# Mutations of an antibody Fv against a Turicibacter helix-turn-helix protein

The target was a DNA-binding helix-turn-helix protein from Turicibacter, possibly a single domain of it. The site lay on the helices and connecting loops of its N-terminal portion.

Target sequence: MNGIGSKIRVERNKHGWTQVELANKMNLSKQTINNWEHGRRIPDIQTLKELSNLFNVSLEYLVGESSPAVPENHLVNTVNKIKDTFGDDAVVLFKDISDFDEEDFEKLKTLVELVKNQKK

Starting Fv: VH: EVQLVESGGGLVQPGGSLRLSCAASGFTISSGRMHWVRQAPGKGLEWVARIDPRKGEIRYADSVKGRFTISADTSKNTAYLQMNSLRAEDTAVYYCAREKLLEGVLTGHLEYWGQGTLVTVSS VL: DIQMTQSPSSLSASVGDRVTITCRASQDLDDDDDNDVAWYQQKPGKAPKLLIYWTLNLQSGVPSRFSGSGSGTDFTLTISSLQPEDFATYYCQQSNKNPSTFGQGTKVEIK

A model of the two together, with the target as the first chain:
């Protein structure tokens, strides 16, 4: 909830838009955008869907606690390439990795580096 | 680990000069904006200056404009504050700070601070 | 320049109390698309620590008992249940209108 306004402001700035420009794209007033960004109002779900499409981000990102800690397009494209190349094996691997604790993940990083270095 | 370490503070006579340094580690100073903020003994915080090393954009508080110069040496990952024509009212602890970035967007708010360096301007 | 005026200048409260500090800007901050308020905590002999950025967002590692709110000219920092480690001086800041300016500070004493 508290993060919606800051996410709108971040995404607007990434596109280089003023509040007036975003308002025009949404057919709304500048004051409406300002109210969202300063937490005075929360956009309704339909408006959030429009914002998500306009910003090219997920609705979950706009409304939720989730963060695209990595550039979203790059990560999603990488995952899709792995899935397209390796099929169901990639899905099983990703599910297994999702259950790792920190110690397991450090071991995985070490193994990945070993494999990379052997190709040299 | 992000660290900011100020140095160069000390005792100086009115009209004198000092150069403060802010050595940064754990991040590249060209990635955002660096600030100087000062605090006179027993007083509140006063913003002094900022620099965006990428754009070369610089801003000063009116109280120091024309006397202080902020700069950055990206090869040394260090910001500087050259203070000339010092006055008694410049006596303060000087902090350097790094502006918070939120997904690459400058926030205007100071996330990391150094320990401060004391500048005393006295006869 | 935008003056940021904090209230109260000091307060004394007990552990567990709800504490509210206000900050008033001399100009409506909504006039600038990107101007906003931060809150900082400073303990004696230490550098300030960012608590709240962009009026309402909790900085990473800051306890959830801290919250921010406000708009226009009036902004608030709230500590929902005061703890012994919260005695400090608190500052607000407006950040994008040159020059950036801080409030004069609010000293919180634990009784």
């Amino acid at each position: 909830m508290n993060g919606i306004g800051s996410k709108i402001r971040v995404e607007r700035n990434k596109h280089g838009w003023t509040q007036v420009e975003l308002a025009n794209k949404m057919n709304l007033s500048k004051q409406t955008i300002n109210n969202w960004e300063h937490g005075r109002r929360i956009p309704d779900i339909q408006t959030l869907k429009e914002l998500s499409n306009l910003f090219n981000v997920s609705l979950e990102y706009l409304v939720g606690e989730s963060s695209p800690a990595v550039p979203e397009n790059h990560l999603v494209n990488t995952v899709n390439k792995i899935k397209d190349t390796f099929g169901d094996d990639a899905v099983v691997l990703f599910k297994d990795i999702s259950d790792f604790d920190e110690e397991d993940f450090e071991k995985l990083k070490t193994l990945v580096e070993l494999v990379k270095n052997q190709k040299k | 680990e992000v660290q900011l370490v100020e140095s160069g503070g000390g005792l100086v006579q009115p009209g004198g000069s000092l150069r403060l340094s802010c050595a940064a580690s754990g991040f590249t100073i060209s990635s955002g904006r660096m600030h100087w903020v000062r605090q006179a003994p027993g007083k509140g915080l006063e913003w002094v200056a900022r620099i965006d090393p990428r754009k070369g954009e610089i801003r000063y508080a009116d109280s120091v404009k024309g006397r202080f110069t902020i700069s950055a040496d990206t090869s040394k990952n260090t910001a500087y504050l050259q203070m000339n024509s010092l006055r008694a009212e410049d006596t303060a602890v000087y902090y350097c700070a790094r502006e918070k970035l939120l997904e690459g967007v400058l926030t205007g708010h100071l996330e990391y601070w150094g320990q401060g360096t004391l500048v005393t301007v006295s006869s | 320049d935008i003056q940021m005026t904090q209230s109260p200048s000091s307060l004394s409260a007990s552990v567990g109390d709800r504490v509210t500090i206000t900050c008033r800007a001399s100009q409506d901050l909504d006039d600038d698309d990107d101007n906003d308020v931060a809150w900082y905590q400073q303990k004696p002999g230490k550098a300030p620590k960012l608590l709240i950025y962009w009026t309402l967002n909790l900085q990473s590692g800051v306890p959830s008992r801290f919250s921010g709110s406000g708009s226009g000219t009036d902004f608030t920092l709230t500590i929902s249940s005061l703890q012994p480690e919260d005695f400090a001086t608190y500052y607000c800041q407006q950040s994008n209108k040159n020059p950036s300016t801080f409030g004069q500070g609010t000293k919180v004493e634990i009784k």

Numbering is sequential along each chain and follows no antibody scheme. All complexes were modeled, and all binding outcomes are predictions drawn from those models, not measurements.

In the starting complex, CDR-H3 lay against target V10, N13 and K14. The acidic CDR-L1 formed salt bridges with target R9, R12, K30 and R40, while CDR-L2 touched target N2, S6, R9, V10 and H38. Each candidate was compared with its parent, the best design up to that point.

## Heavy E103Q; light D33E and L56V

Heavy E103 packed on target V10 and paired with K14, but sat near the like-charged E11. Light D33 contacted target Q19 and K30, and light L56 touched target N2 and H38. With these changed to glutamine, glutamate and valine, respectively, predicted affinity rose, and the candidate became the parent.

Heavy Q103 packed on target V10 and P68 and hydrogen-bonded to K14 and Y61. Light E33 formed a salt bridge with target R12 and contacted R9, T18 and Q19, while light V56 kept the leucine's partners. Light D34 lost its bonds to target R12 and N13. Relief of repulsion from target E11 may have helped, although no mutation was tested alone.

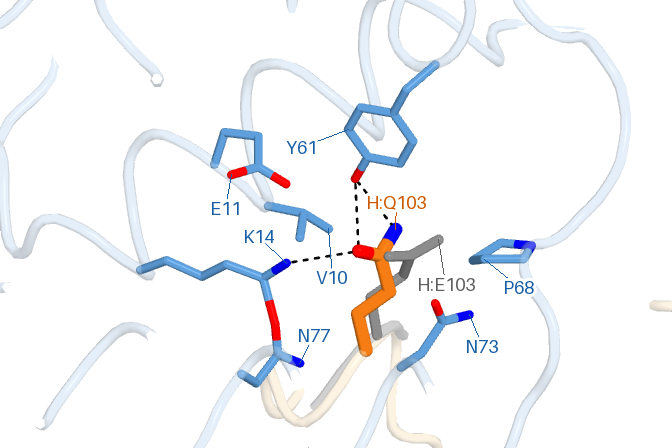
Heavy E103Q near target V10, E11, K14, Y61 and P68, with the old binder laid onto the new pose (old side chain gray, new orange, target residues blue). Throughout, dashed lines are the polar contacts of just the one model drawn; only those that persist from model to model count as bonds in the text.

## Heavy R54Y and Q103M; light V56Y

Tyrosines replaced heavy R54, which had no steady contact, and light V56, which touched target N2 and H38. Methionine replaced heavy Q103, the hydrogen-bond partner of target K14 and Y61. The result was a predicted loss.

No reliable pose emerged. Methionine lacks the amide's bonding groups, and tyrosine may have crowded the valine's site, but both explanations remained conjecture.

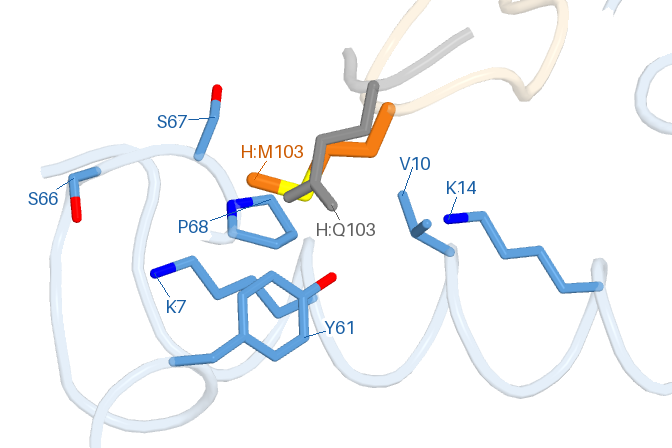
Heavy Q103M with target V10, K14, Y61 and P68.

## Heavy Q103H; light W54S and N57V

Heavy Q103, which contacted target V10, K14, Y61 and P68, became histidine. Light W54, lying across target S6, R9 and V10, became serine, and light N57, which grazed target N2 and S6, became valine. Predicted affinity fell sharply.

The complex could not be modeled with confidence. Removing the broad indole surface was one plausible cause among the three changes.

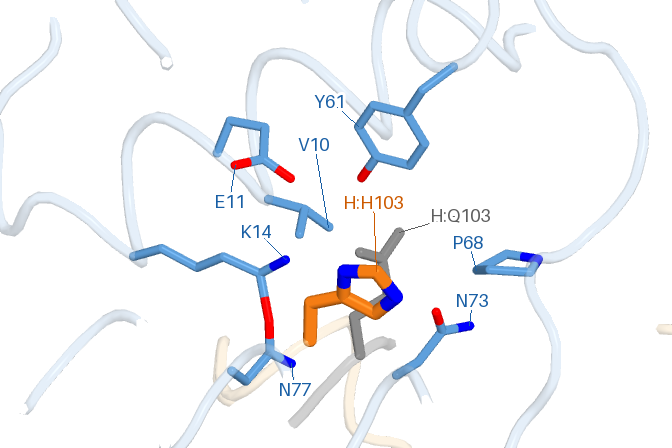
Heavy Q103H near target V10, K14, Y61 and P68, with the variant laid onto the earlier pose.

## Heavy K55Y; light D36S and L58T

Light D36 formed a salt bridge with target R9 and a hydrogen bond with H38, whereas heavy K55 and light L58 had no steady contacts. Introducing light S36, heavy Y55 and light T58 gave a predicted loss.

The serine only brushed target R9, and light E33 lost its backbone hydrogen bond to that arginine. Heavy Y55 reached target L114, and light T58 stayed out of contact. The new packing probably failed to offset the weakened hold on target R9.

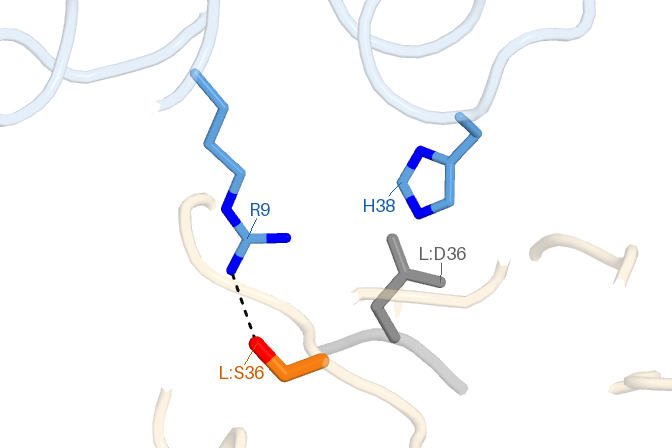
Light D36S with target R9 and H38.

## Heavy T107V; light D32M, N57Y and L58I

Of the four residues mutated here, only light N57 touched the target, marginally, at N2 and S6. The set produced a predicted gain and was carried forward.

Light Y57 packed on target S6 and hydrogen-bonded to the backbone of S6 and E37; the other new residues made no steady contacts. The pose shifted, giving light D34 salt bridges with target R9 and R12 and packing heavy V105 on target K14. Bonds from heavy Q103 to target K14, light D30 to target R40 and light E33 to target R9 disappeared. The tyrosine's reach may have contributed, but this candidate did not isolate it.

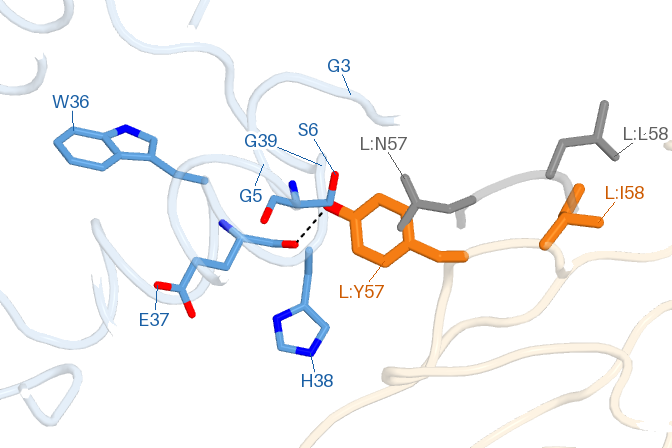
Light N57Y and L58I with target G5, S6, E37 and H38.

## Light E33Q

Light E33, which packed on target T18 in this parent, was exchanged for its neutral amide counterpart. Predicted affinity fell.

Glutamine only skimmed target R12, T18 and Q19. Because the two side chains are similar in size, the result suggested that negative charge mattered here, probably through attraction to target R12.

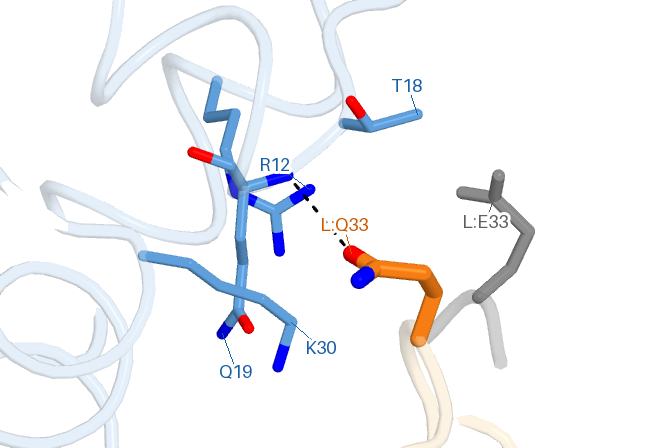
Light E33Q with target R12, T18, Q19 and K30.

## Heavy L102T

Threonine replaced heavy L102, which rested against target V10. A predicted loss followed.

The new residue hardly reached the valine. A shorter, more polar side chain presumably covered this hydrophobic spot less well.

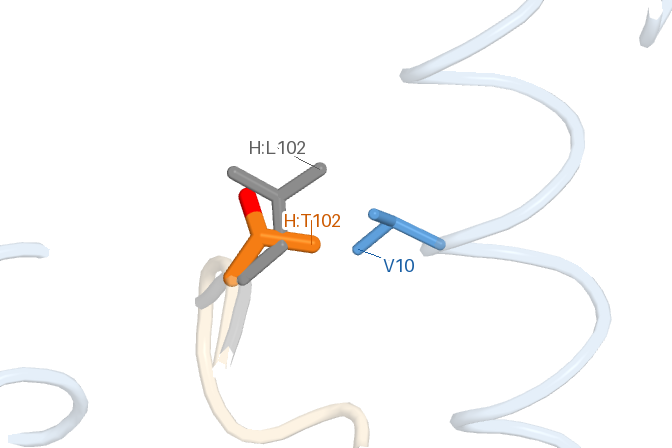
Heavy L102T beside target V10, with the old binder laid onto the new pose.

## Light P99S

Light P99, in CDR-L3, had no steady contact with the target. On its mutation to serine, predicted affinity rose, and this candidate became the parent.

The serine made no steady contact either. The pose shifted, and light T55 ceased to pack on target H38. These contacts did not explain the result, though releasing proline's backbone constraint may have acted indirectly.

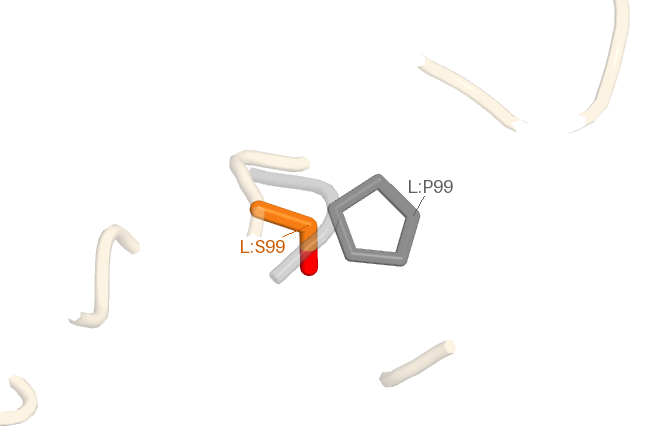
Light P99S, with the old binder laid onto the new pose and no target residue close enough to draw.

## Heavy G104Q

Glutamine was placed at heavy G104, a CDR-H3 position without a steady target partner. Predicted affinity was essentially unchanged, and the parent was retained.

The added side chain found no partner, which suggested that there was room for it but little to engage.

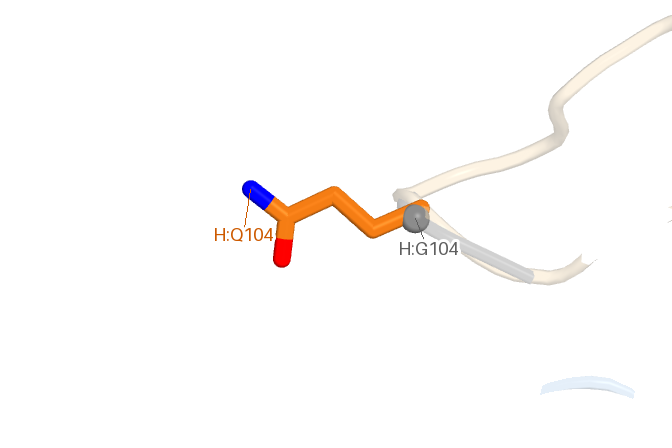
Heavy G104Q, with the old binder laid onto the new pose and no target residue within drawing range.

## Heavy L101I; light E33M, D34N and Y57V

Heavy L101 lacked steady contacts. Light E33 paired with target R12 and touched T18 and Q19, and light D34 bridged target R9 and R12 despite the nearby E37. Light Y57 packed on target N2 and S6 and bonded to the backbone of N2, S6 and E37. Mutating all four brought a large predicted loss.

Modeling yielded no dependable pose. Stripping away both carboxylates and the tyrosine probably removed too much of the interface, although their shares could not be separated.

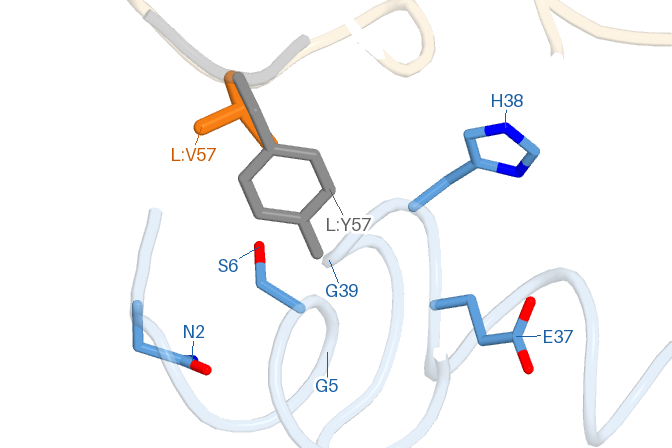
Light Y57V with target N2, S6, E37 and H38.

## Light Y57F

This mutation removed only the hydroxyl of light Y57, the residue bonded to the target backbone at N2, S6 and E37. Predicted affinity declined.

Phenylalanine still packed on target S6 but made none of those hydrogen bonds, and light D34 gained packing on target R9. The hydroxyl thus appeared to supply something that the ring alone could not.

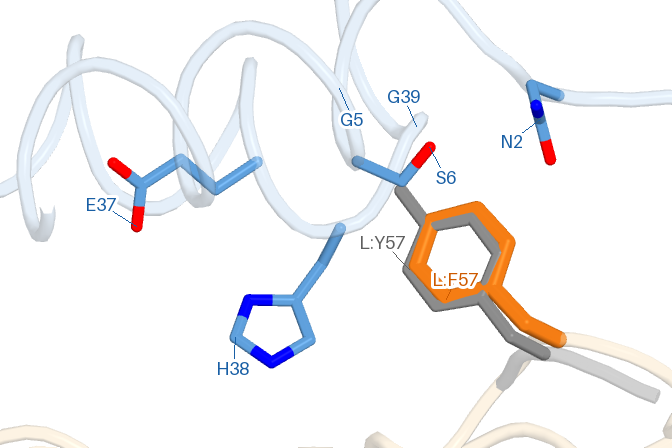
Light Y57F with target N2, S6, E37 and H38.

## Heavy L101T and G104Q; light D31N

Heavy L101 and G104 had no steady contacts, and light D31 only grazed target K30. Substituting threonine, glutamine and asparagine left predicted affinity about level, so the parent stood.

None of the new residues engaged the target. Heavy Q103 regained its hydrogen bond to target K14, without evident net benefit.

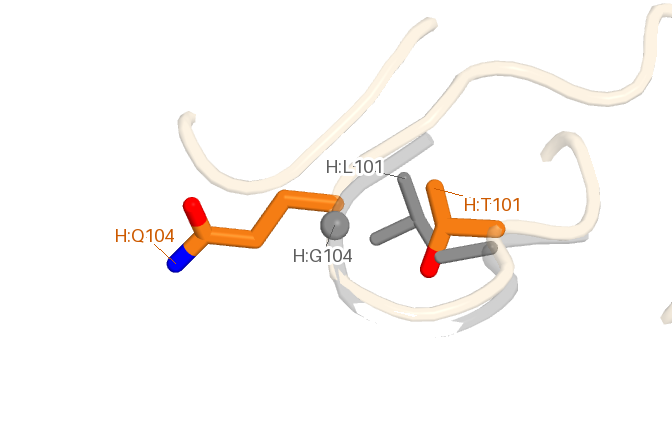
Heavy G104Q and L101T, with the old binder laid onto the new pose and no target residue near enough to show.

## Heavy L101T; light D31N and S95G

The same mutations at heavy L101, which was out of contact, and light D31, which skimmed target K30, were combined with glycine at the noncontacting light S95. No appreciable predicted gain or loss resulted, and the set was not kept.

The new residues stayed clear of the target, while heavy Q103 bonded to and packed on target K14. The charge at light position 31 again appeared dispensable.

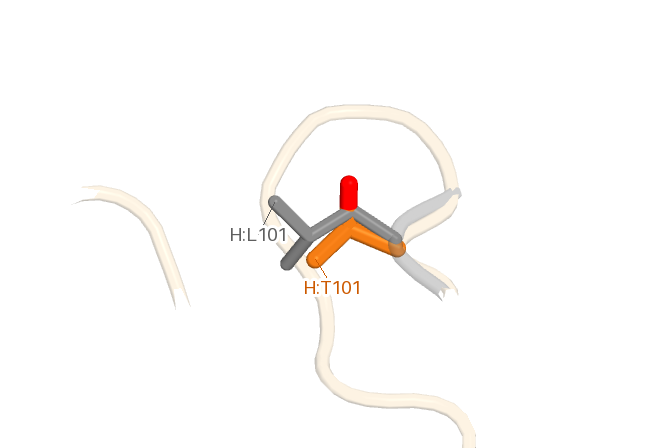
Heavy L101T, with the old binder laid onto the new pose and no target residue close enough to draw.

## Heavy F27Q

Heavy F27, in CDR-H1, had no steady target contact and was changed to glutamine. Predicted affinity held about steady, and the parent remained.

Glutamine likewise made no contact, consistent with this position lying outside the interface.

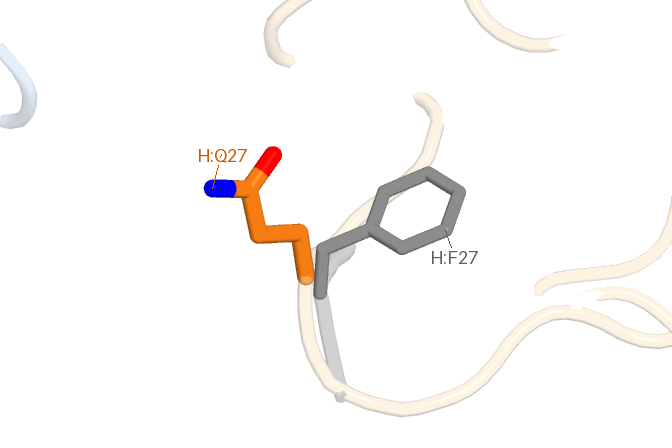
Heavy F27Q, with the old binder laid onto the new pose and no target residue within drawing range.

## Light Y57N

Light Y57, with its packing on target N2 and S6 and its backbone partners N2, S6 and E37, reverted to the starting asparagine. The reversion caused a predicted loss.

Asparagine made only glancing contact with target N2 and S6. New packing of light D34 on target R9 and light V56 on target N2 did not compensate. Together with the phenylalanine result, this suggested that the site needed both reach and a hydrogen-bonding tip.

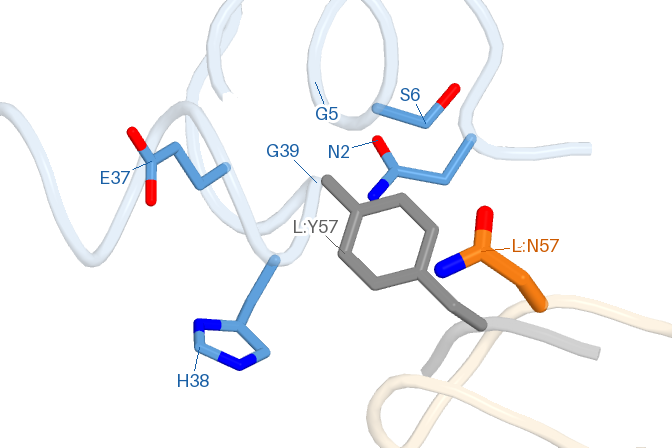
Light Y57N with target N2, S6, E37 and H38.

## Light M32D, E33H and W54R

Light M32 brushed target K30, light E33 engaged target R12, T18 and Q19, and light W54 covered target S6, R9 and V10. With aspartate, histidine and arginine in their places, predicted affinity dropped steeply.

No pose was assigned with confidence. The arginine may have been repelled by target R9, and histidine could not have replaced the glutamate's charge, but neither effect was isolated.

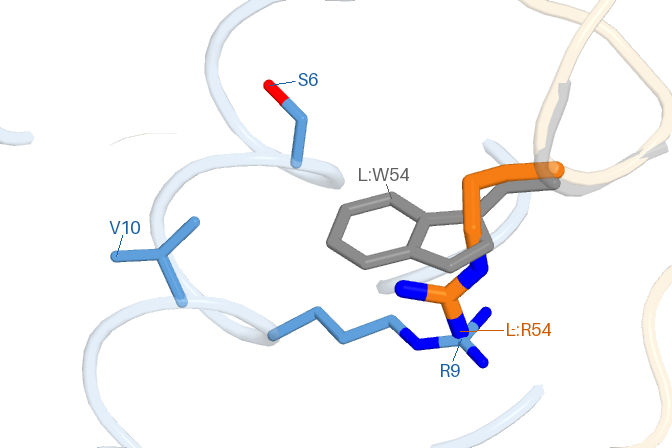
Light W54R near target S6, R9 and V10, with the variant laid onto the earlier pose.

## Heavy L102W and G104S; light D30T

Heavy L102 packed on target V10, heavy G104 had no steady contact, and light D30 hydrogen-bonded to target N34 and, through its backbone, to K30. Tryptophan, serine and threonine at these positions gave a large predicted loss.

Heavy W102 still packed on target V10, and heavy S104 remained out of contact. Light T30 kept the backbone bond but lost the bond to target N34. That loss, the missing charge or the indole's bulk may have contributed, but the contacts did not fully explain the size of the drop.

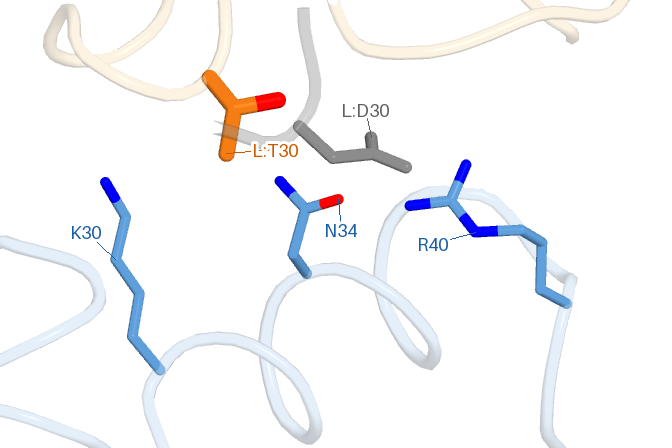
Light D30T with target K30, N34 and R40.

## Final design and features favored by the predictions

The best design was the light P99S candidate, which also carried heavy E103Q and T107V and light D32M, D33E, L56V, N57Y and L58I. Its predicted affinity was far above that of the starting Fv, and its interface was modeled with confidence.

Final Fv: VH: EVQLVESGGGLVQPGGSLRLSCAASGFTISSGRMHWVRQAPGKGLEWVARIDPRKGEIRYADSVKGRFTISADTSKNTAYLQMNSLRAEDTAVYYCAREKLLQGVLVGHLEYWGQGTLVTVSS VL: DIQMTQSPSSLSASVGDRVTITCRASQDLDDMEDNDVAWYQQKPGKAPKLLIYWTVYIQSGVPSRFSGSGSGTDFTLTISSLQPEDFATYYCQQSNKNSSTFGQGTKVEIK

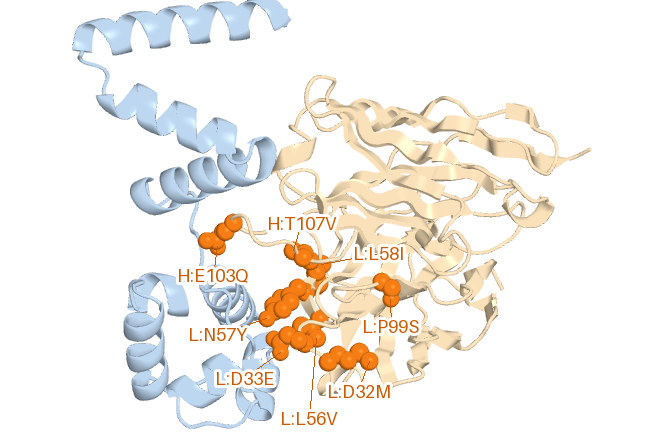
The final complex, with the target in pale blue, the binder in pale orange and side chains that differ from the start as orange spheres.

The predictions favored an acidic CDR-L1, with carboxylates at light 33, 34 and 36 facing target R9 and R12 and aspartate at light 30 bonded to target N34. They also favored hydrophobic cover of target V10 by heavy L102, heavy V105 and light W54, with neutral, polar heavy Q103 reaching target Y61. Tyrosine was preferred at light 57, where it packed on target N2 and S6 and bonded to the target backbone. Serine was preferred to proline at light 99, for no reason evident in the contacts.

Single mutations argued against neutralizing light E33, shortening heavy L102 to threonine, or taking the hydroxyl or ring from light Y57. Replacing heavy Q103 or light D30, D34, D36 or W54 was also disfavored, though only in combination with other mutations. The changes tried at heavy 27 and 101, heavy G104Q, and light D31N and S95G offered no predicted advantage.